Mutations in a minibinder against a lipoyl-binding domain-containing protein

The target was a lipoyl-binding domain-containing protein from Bacilli.

Target sequence: MSEETLWVKEVSEGKKVGLTSTAQDDLGSITFAMLPKVGKEVIAGEPVVELEAEKAVVEYDSPVSGVVVSINEAAEKNPKLLDEKDAWLYIVK

Starting binder sequence: SRERERLIREAVRRIIALSKPGRLNVDEYKAVLRALGLLRGASDDEEQDRLRAIFRAIARIRAQ

Predicted starting complex, target first:
């Protein structure tokens, strides 16, 4: 459907969600990231991540629903990791 | 309450001041809120809500 801001990838742990290259280009270098908590339910179409970057401050809606089983903790501590190719954010089941 | 609002404004000021040399991560946001007593007794959900509120307050200031 859309390659707007977040991609979804099926992995053994569930559905992995990450930043598209389009989102990375629109944002510039990422300086702050707050991810959902493990164990909480996220709902498709509702805000799930908060990002601050050089060009923008955004809240992105989740493309999927499910219970969060994993988050990219390294990226919360070091948000510039989300400038990399595989800028994953969280996994839901 | 006036005291809670004052502490929220102080948290915002501290985070903005500390962010200038390099941006703060979420743990550093939490440290400021905790130092001001803004996370005392908070559940995990309440902590997330309070962090989100601070994030939005800072975003409004930085958009100006």
């Amino acid at each position: 459907m859309s390659e707007e801001t977040l991609w979804v990838k099926e992995v053994s742990e569930g559905k992995k969600v990450g930043l598209t290259s389009t989102a990375q280009d629109d944002l510039g270098s990422i300086t702050f990231a707050m991810l959902p908590k493990v164990g909480k339910e996220v709902i498709a179409g509702e805000p799930v991540v908060e990002l601050e970057a050089e060009k923008a401050v955004v809240e992105y809606d989740s493309p999927v629903s499910g219970v969060v089983v994993s988050i990219n903790e390294a990226a919360e501590k070091n948000p510039k990791l989300l400038d990399e190719k595989d800028a994953w954010l969280y996994i839901v089941k | 309450s006036r005291e809670r609002e004052r502490l929220i404004r102080e948290a915002v000021r501290r985070i903005i001041a500390l962010s200038k040399p390099g941006r703060l991560n979420v743990d550093e946001y939490k440290a400021v809120l905790r130092a001001l007593g803004l996370l005392r007794g908070a559940s995990d959900d309440e902590e997330q809500d309070r962090l989100r509120a601070i994030f939005r307050a800072i975003a409004r200031i930085r958009a100006q």

Every binding outcome and every structure described here came from prediction, not measurement.

1. Gln48→His on the binder raised predicted binding relative to the starting design, which could not be placed reliably on the target. The new histidine, in the binder's third helix, lay against target Met34 and Lys37. Its flat ring may have offered those long side chains a better surface than a flexible glutamine did, although there were no earlier contacts to compare. This variant became the current lead.

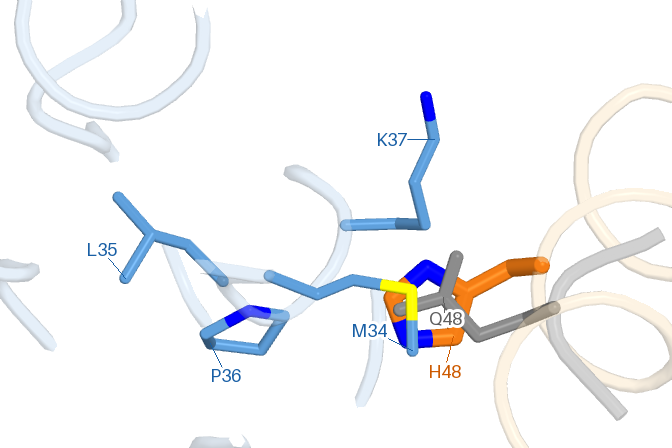
Binder Gln48→His beside target Met34, Leu35, Pro36 and Lys37, with the old side chain in gray, the new one in orange and target residues in blue. Throughout, dashed lines are the polar contacts of just the one model drawn; a bond that most other predictions lack is treated as absent in the text.

2. In the Phe55→Trp variant, the modelled interaction with the target was strengthened. Phenylalanine at this third-helix position had touched target Phe32, Glu50, Leu51 and Val57. Tryptophan kept all but Leu51, reached Met34 and Glu52, and formed a hydrogen bond to Glu52. The larger ring and its NH donor plausibly outweighed losses elsewhere, as binder Asn25 parted from target Lys77 and binder Val26 from target Glu76. The mutation was carried forward.

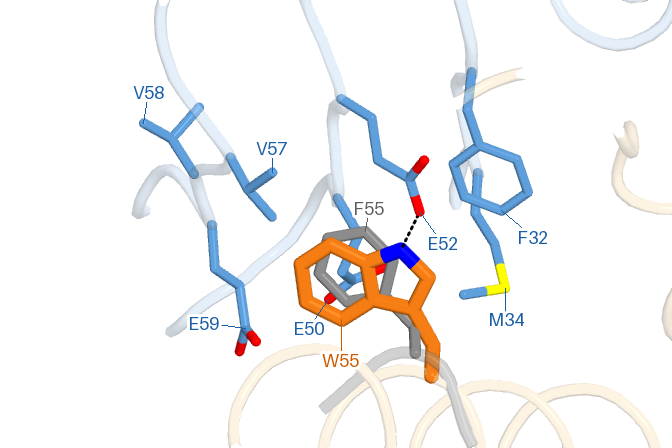
Binder Phe55→Trp among target Phe32, Met34, Glu50, Glu52 and Val57.

3. Predicted affinity for the Tyr29→Arg variant fell sharply. Tyr29, in the binder's second helix, had rested on target Phe32, and after the mutation the complex had no dependable arrangement. Losing a contact between aromatic rings may have been costly alongside the binder's other residues at this stage. The current lead was unchanged.

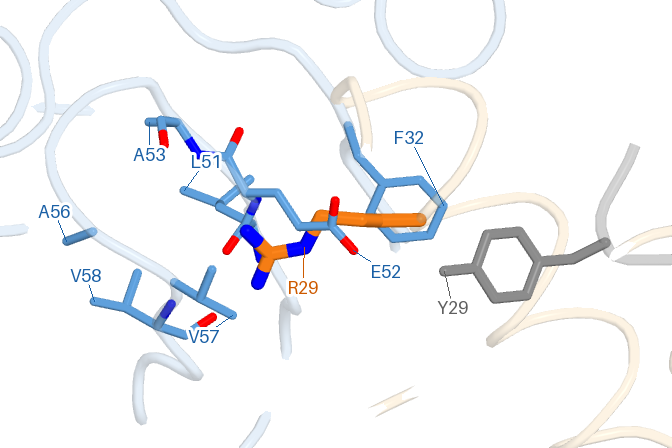
Binder Tyr29→Arg, superimposed on the earlier design's pose, near target Phe32, Glu52 and Val57.

4. The Val26→Leu variant's computed affinity for the target increased. Valine, in the second helix, had contacted target Phe32 and Met34, and leucine held both while extending to Glu76. Binder His48 also gained a hydrogen bond to the backbone of target Leu35, whereas binder Leu51 lost touch with target Met34. Leucine is longer than valine and better suited to a helix, and either property could have helped on this hydrophobic patch. Leu26 joined the current lead.

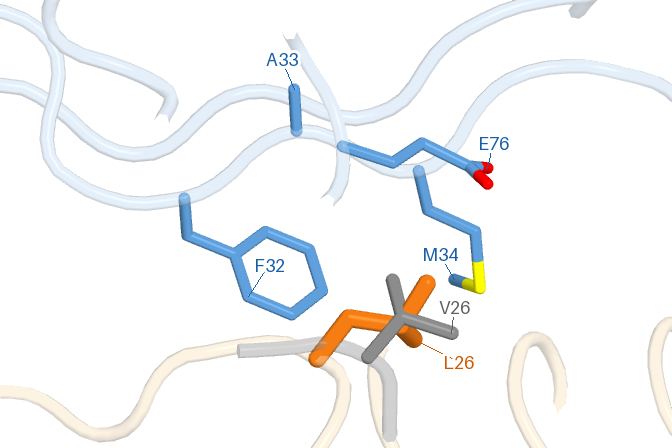
Binder Val26→Leu with target Phe32, Ala33, Met34 and Glu76.

5. Trp55→Phe was predicted to render the binder far less potent at binding the target than the current lead. Tryptophan had spanned target Phe32, Met34, Glu50, Glu52, Val57 and Glu59, with a hydrogen bond to Glu52, and the reversion left no credible docked structure. The missing bond and smaller ring may have mattered here. However, phenylalanine had supported a defined interface in step 1, when binder position 26 was valine, so the contacts did not fully explain the loss. The mutation was set aside.

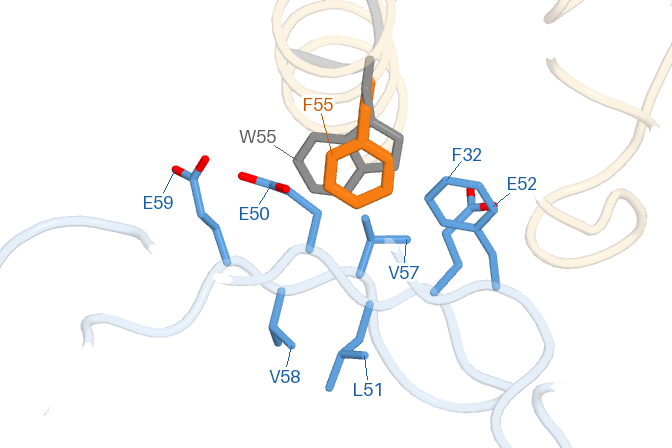
Binder Trp55→Phe facing target Phe32, Glu50, Glu52, Val57 and Glu59.

6. Arg23→Tyr/Arg52→Phe/Arg56→Met on the binder brought predicted binding far below that of the current lead. Binder Arg23, in a loop, had leaned on target Glu52 and hydrogen-bonded to the backbone of target Ala53. In the third helix, binder Arg52 had bonded to the backbone of target Pro47 and formed salt bridges with target Glu50 and Glu59, while binder Arg56 also paired with Glu59. The variant could not be positioned with confidence. Removing so much positive charge opposite an acidic surface was a likely cause, but the loss could not be assigned to any one mutation, and none was kept.

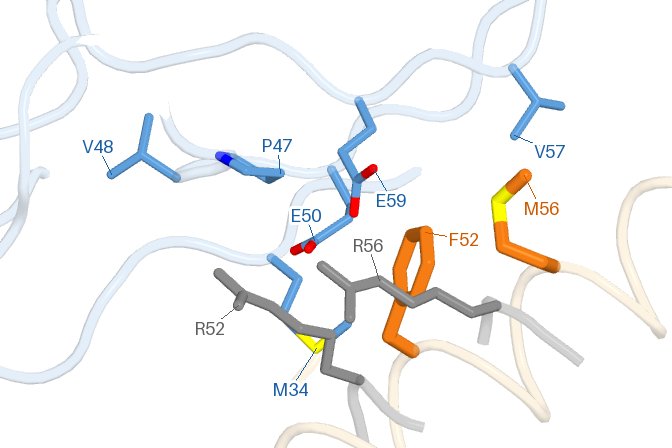
Binder Arg52→Phe/Arg56→Met opposite target Pro47, Glu50 and Glu59.

7. In the Arg56→Gln variant, the predicted interaction with the target was greatly weakened. Glutamine is polar but uncharged, so it could not reproduce the salt bridge to target Glu59, and no trustworthy binding mode emerged. This single mutation suggested that the charge or reach of arginine was important at that site. The current lead retained Arg56.

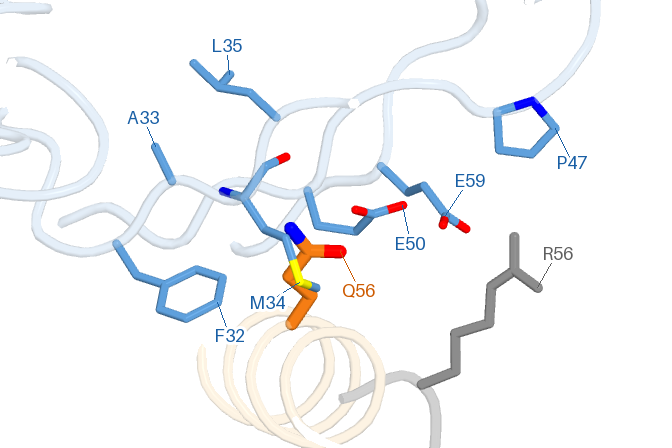
Binder Arg56→Gln, overlaid on the earlier design's pose, with target residues including Glu50 and Glu59.

8. Predicted affinity for the Tyr29→Arg/Ile54→Val/Trp55→Phe variant went up. Like the tyrosine before it, binder Arg29 lay on target Phe32, but it replaced a hydrogen bond to target Glu52 with a salt bridge. Binder Phe55 gave up tryptophan's bond to that glutamate and its contact with target Met34, and covered target Phe32, Glu50, Leu51, Glu52, Val57, Val58 and Glu59. Position 54, in the binder's third helix, made no persistent target contact with either side chain. Elsewhere, binder Asn25 regained its bond to the backbone of target Lys77, binder Leu51 returned to target Met34, and binder Arg56 settled against target Glu59, while binder His48 lost target Leu35 and Lys37. Tyr29→Arg and Trp55→Phe had each fared very poorly alone, so their effects evidently depended on the surrounding sequence. One possibility was that the smaller ring left arginine room to engage target Glu52, though contributions from binder Val54 or the earlier Leu26 could not be excluded. All three mutations were carried forward.

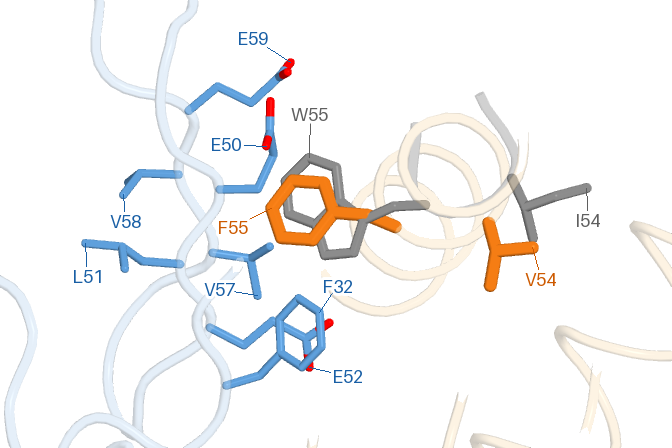
Binder Ile54→Val/Trp55→Phe with target Phe32, Glu50 to Glu52 and Val57 to Glu59.

9. The Arg29→Lys variant's expected affinity for the target decreased steeply. Arginine had combined contact with target Phe32 and a salt bridge to target Glu52, whereas lysine gave no reliable complex. Positive charge alone thus seemed insufficient. The flat guanidinium group can lie against an aromatic ring while bonding to a carboxylate, which lysine's compact amine does less well. Arg29 stayed in the current lead.

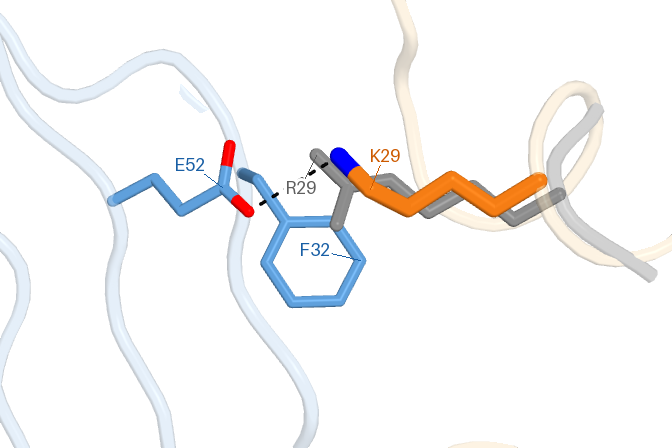
Binder Arg29→Lys next to target Phe32 and Glu52.

10. Phe55→Asp was expected to leave the binder much less potent at binding than the current lead. The ring had covered a broad area of the target's strands, including Phe32, Leu51 and Val57, and with aspartate the binder's placement became uncertain. A short acidic side chain would both forfeit that packing and bring negative charge near target Glu50, Glu52 and Glu59. The mutation was discarded.

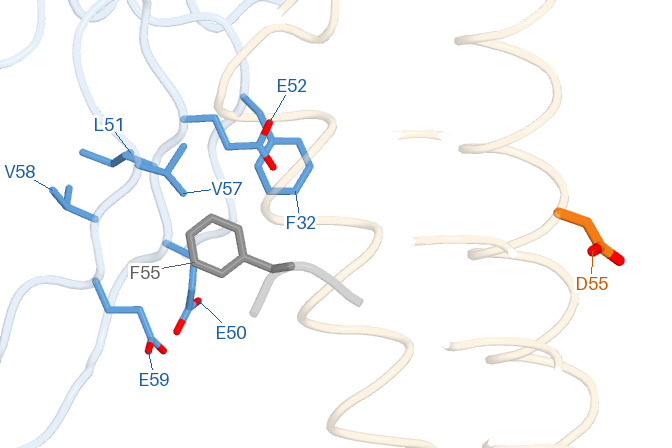
Binder Phe55→Asp, placed on the earlier design's pose, among target Phe32, Glu50, Glu52, Val57 and Glu59.

11. His48→Val on the binder sent modelled binding sharply down from the current lead. Histidine had been resting against target Met34, and the valine variant lacked a well-defined position on the target. Since glutamine had also done worse here, neither polarity nor hydrophobicity alone appeared to substitute for the shape of the ring. His48 was retained.

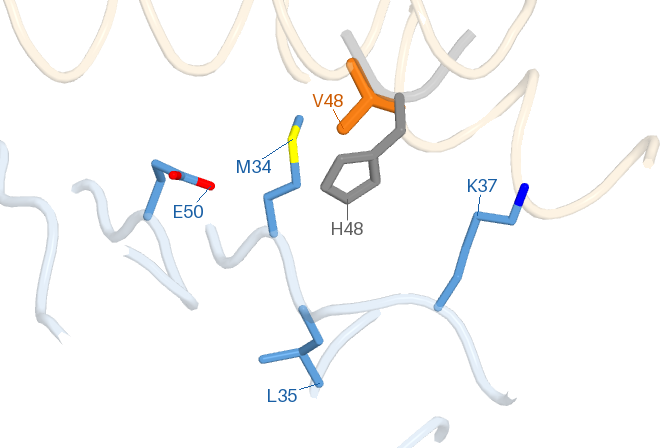
Binder His48→Val near target Met34, Leu35, Lys37 and Glu50.

12. In the Asn25→Asp/Asp27→Leu/Ile58→Lys variant, the computed interaction with the target was severely weakened. Binder Asn25, in the loop, had touched target Lys77 and hydrogen-bonded to its backbone, while Asp27, in the binder's second helix, had formed a salt bridge with the same lysine. Binder Ile58, in the third helix, had only grazed target Glu52. No convincing complex remained. Disrupting the contacts with Lys77 was a plausible cause, but this step did not separate the mutations, and all were dropped.

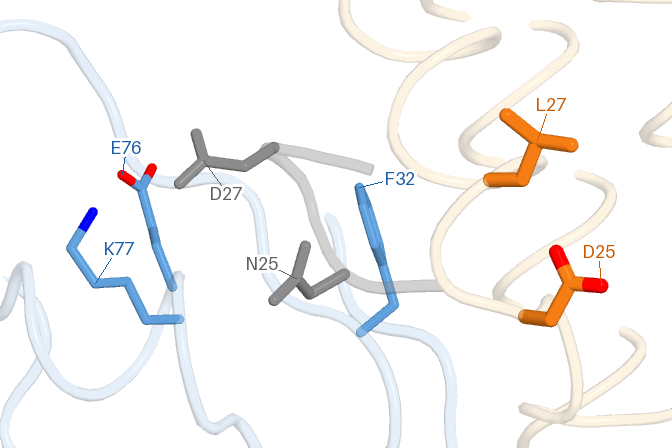
Binder Asn25→Asp/Asp27→Leu, superimposed on the earlier design's pose, with target Phe32, Glu76 and Lys77.

13. Predicted affinity for the Leu26→Asn variant went down by a wide margin. Leucine had fitted against target Phe32, Met34 and Glu76, whereas asparagine yielded no dependable model of the interface. A small polar amide was probably a poor partner for the phenylalanine and methionine, consistent with the earlier preference for leucine over the shorter valine. The current lead kept Leu26.

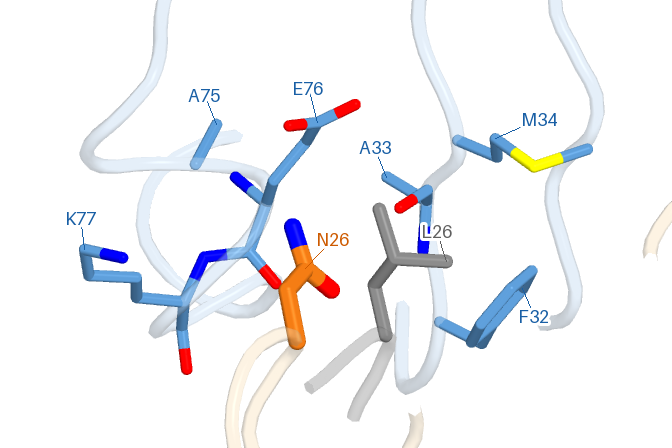
Binder Leu26→Asn, overlaid on the earlier design's pose, beside target Phe32, Met34 and Glu76.

14. The Arg23→Pro variant's predicted affinity for the target increased greatly. By this stage the loop arginine contacted only target Thr31, and proline did the same. Farther along the binder, Arg62 gained a hydrogen bond to the backbone of target Glu54. Proline restricts backbone motion and may have held the loop in a favorable shape, but the local contacts did not account for so large a gain. This variant became the current lead.

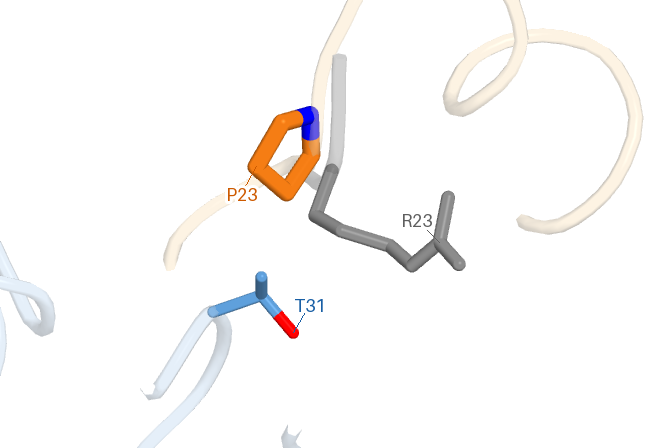
Binder Arg23→Pro alongside target Thr31.

15. Asp27→Asn was predicted to leave the binder about as potent at binding as the current lead. The salt bridge with target Lys77 gave way to a glancing contact. That ion pair therefore seemed to contribute little, as is common for salt bridges exposed to water. With no clear gain, the current lead kept Asp27.

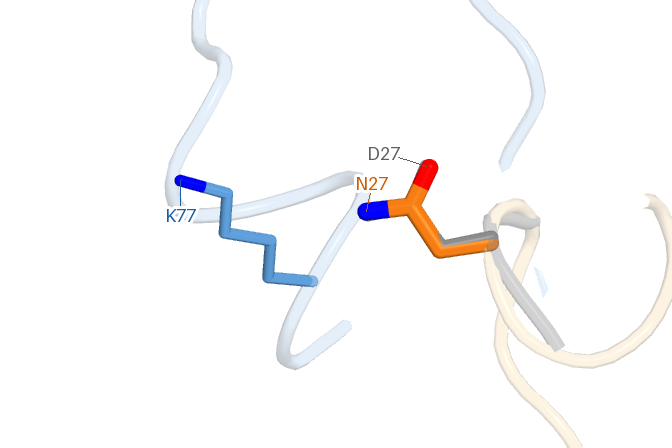
Binder Asp27→Asn alongside target Lys77.

16. Asn25→Asp on the binder lowered predicted binding far below that of the current lead. Asparagine had lain against target Lys77 and bonded to its backbone, while aspartate merely brushed target Phe32. Binder Leu26 also lost its contact with target Glu76. Asparagine and aspartate are similar in size, so the likely causes were the loss of the amide's hydrogen-bond donor and the added negative charge. This mutation might by itself have accounted for the outcome of step 12, and it was not adopted.

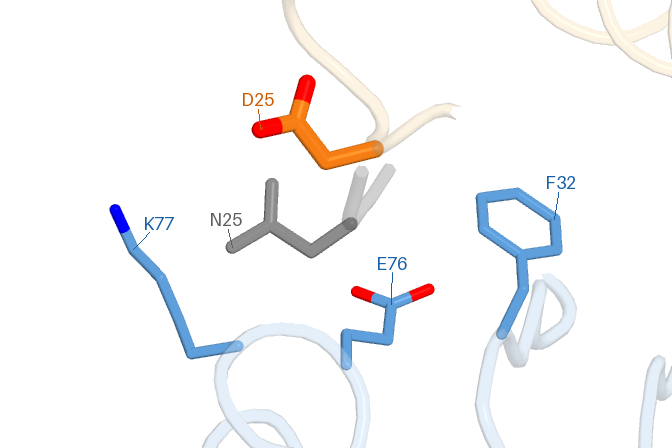
Binder Asn25→Asp near target Phe32, Glu76 and Lys77.

The best design overall was that of step 14. It differed from the starting sequence by Arg23→Pro/Val26→Leu/Tyr29→Arg/Gln48→His/Ile54→Val, ranked far above it in predicted binding, and had a confidently modelled interface.

Final binder sequence: SRERERLIREAVRRIIALSKPGPLNLDERKAVLRALGLLRGASDDEEHDRLRAVFRAIARIRAQ

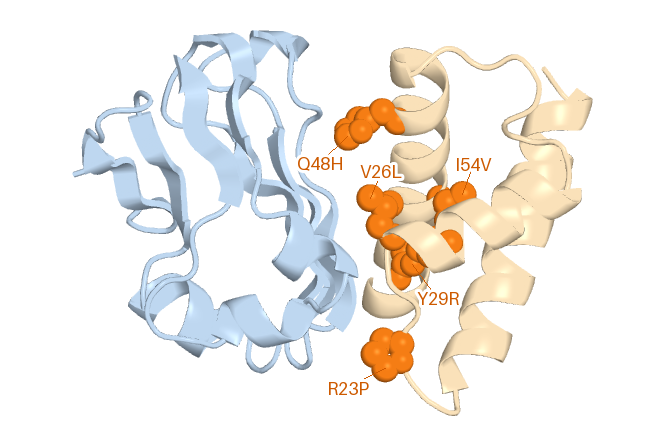
The whole final complex, with the target in pale blue, the binder in pale orange and the side chains that differ from the start as orange spheres.

Taken together, the predictions favored a binder that covered the hydrophobic patch formed by target Phe32, Met34 and Val57. On the binder, this meant leucine at position 26, histidine at 48 and an aromatic ring at 55, with further packing from Leu51 and Ala59. Positions 29 and 55 were best considered together: tryptophan was preferred alongside Tyr29, whereas the highest-ranked designs combined phenylalanine with Arg29 and Val54.

Around that patch, the predictions favored arginines facing the target's acidic residues, with binder Arg29, Arg52 and Arg56 paired with target Glu52, Glu50 and Glu59, respectively, although Arg52 was never varied alone. In the binder's loop, they favored proline at 23 and the neutral amide of Asn25 against the backbone of target Lys77. Binder Arg62 bonded to the backbone of target Ala53 and Glu54, and binder Asp45 paired with target Lys40, but neither was tested, and the charge on binder Asp27 appeared dispensable. The binder changes to avoid, by these predictions, were aspartate at 25 or 55, a small polar residue at 26, valine or glutamine at 48, lysine in place of Arg29, and loss of the positive charge at 56.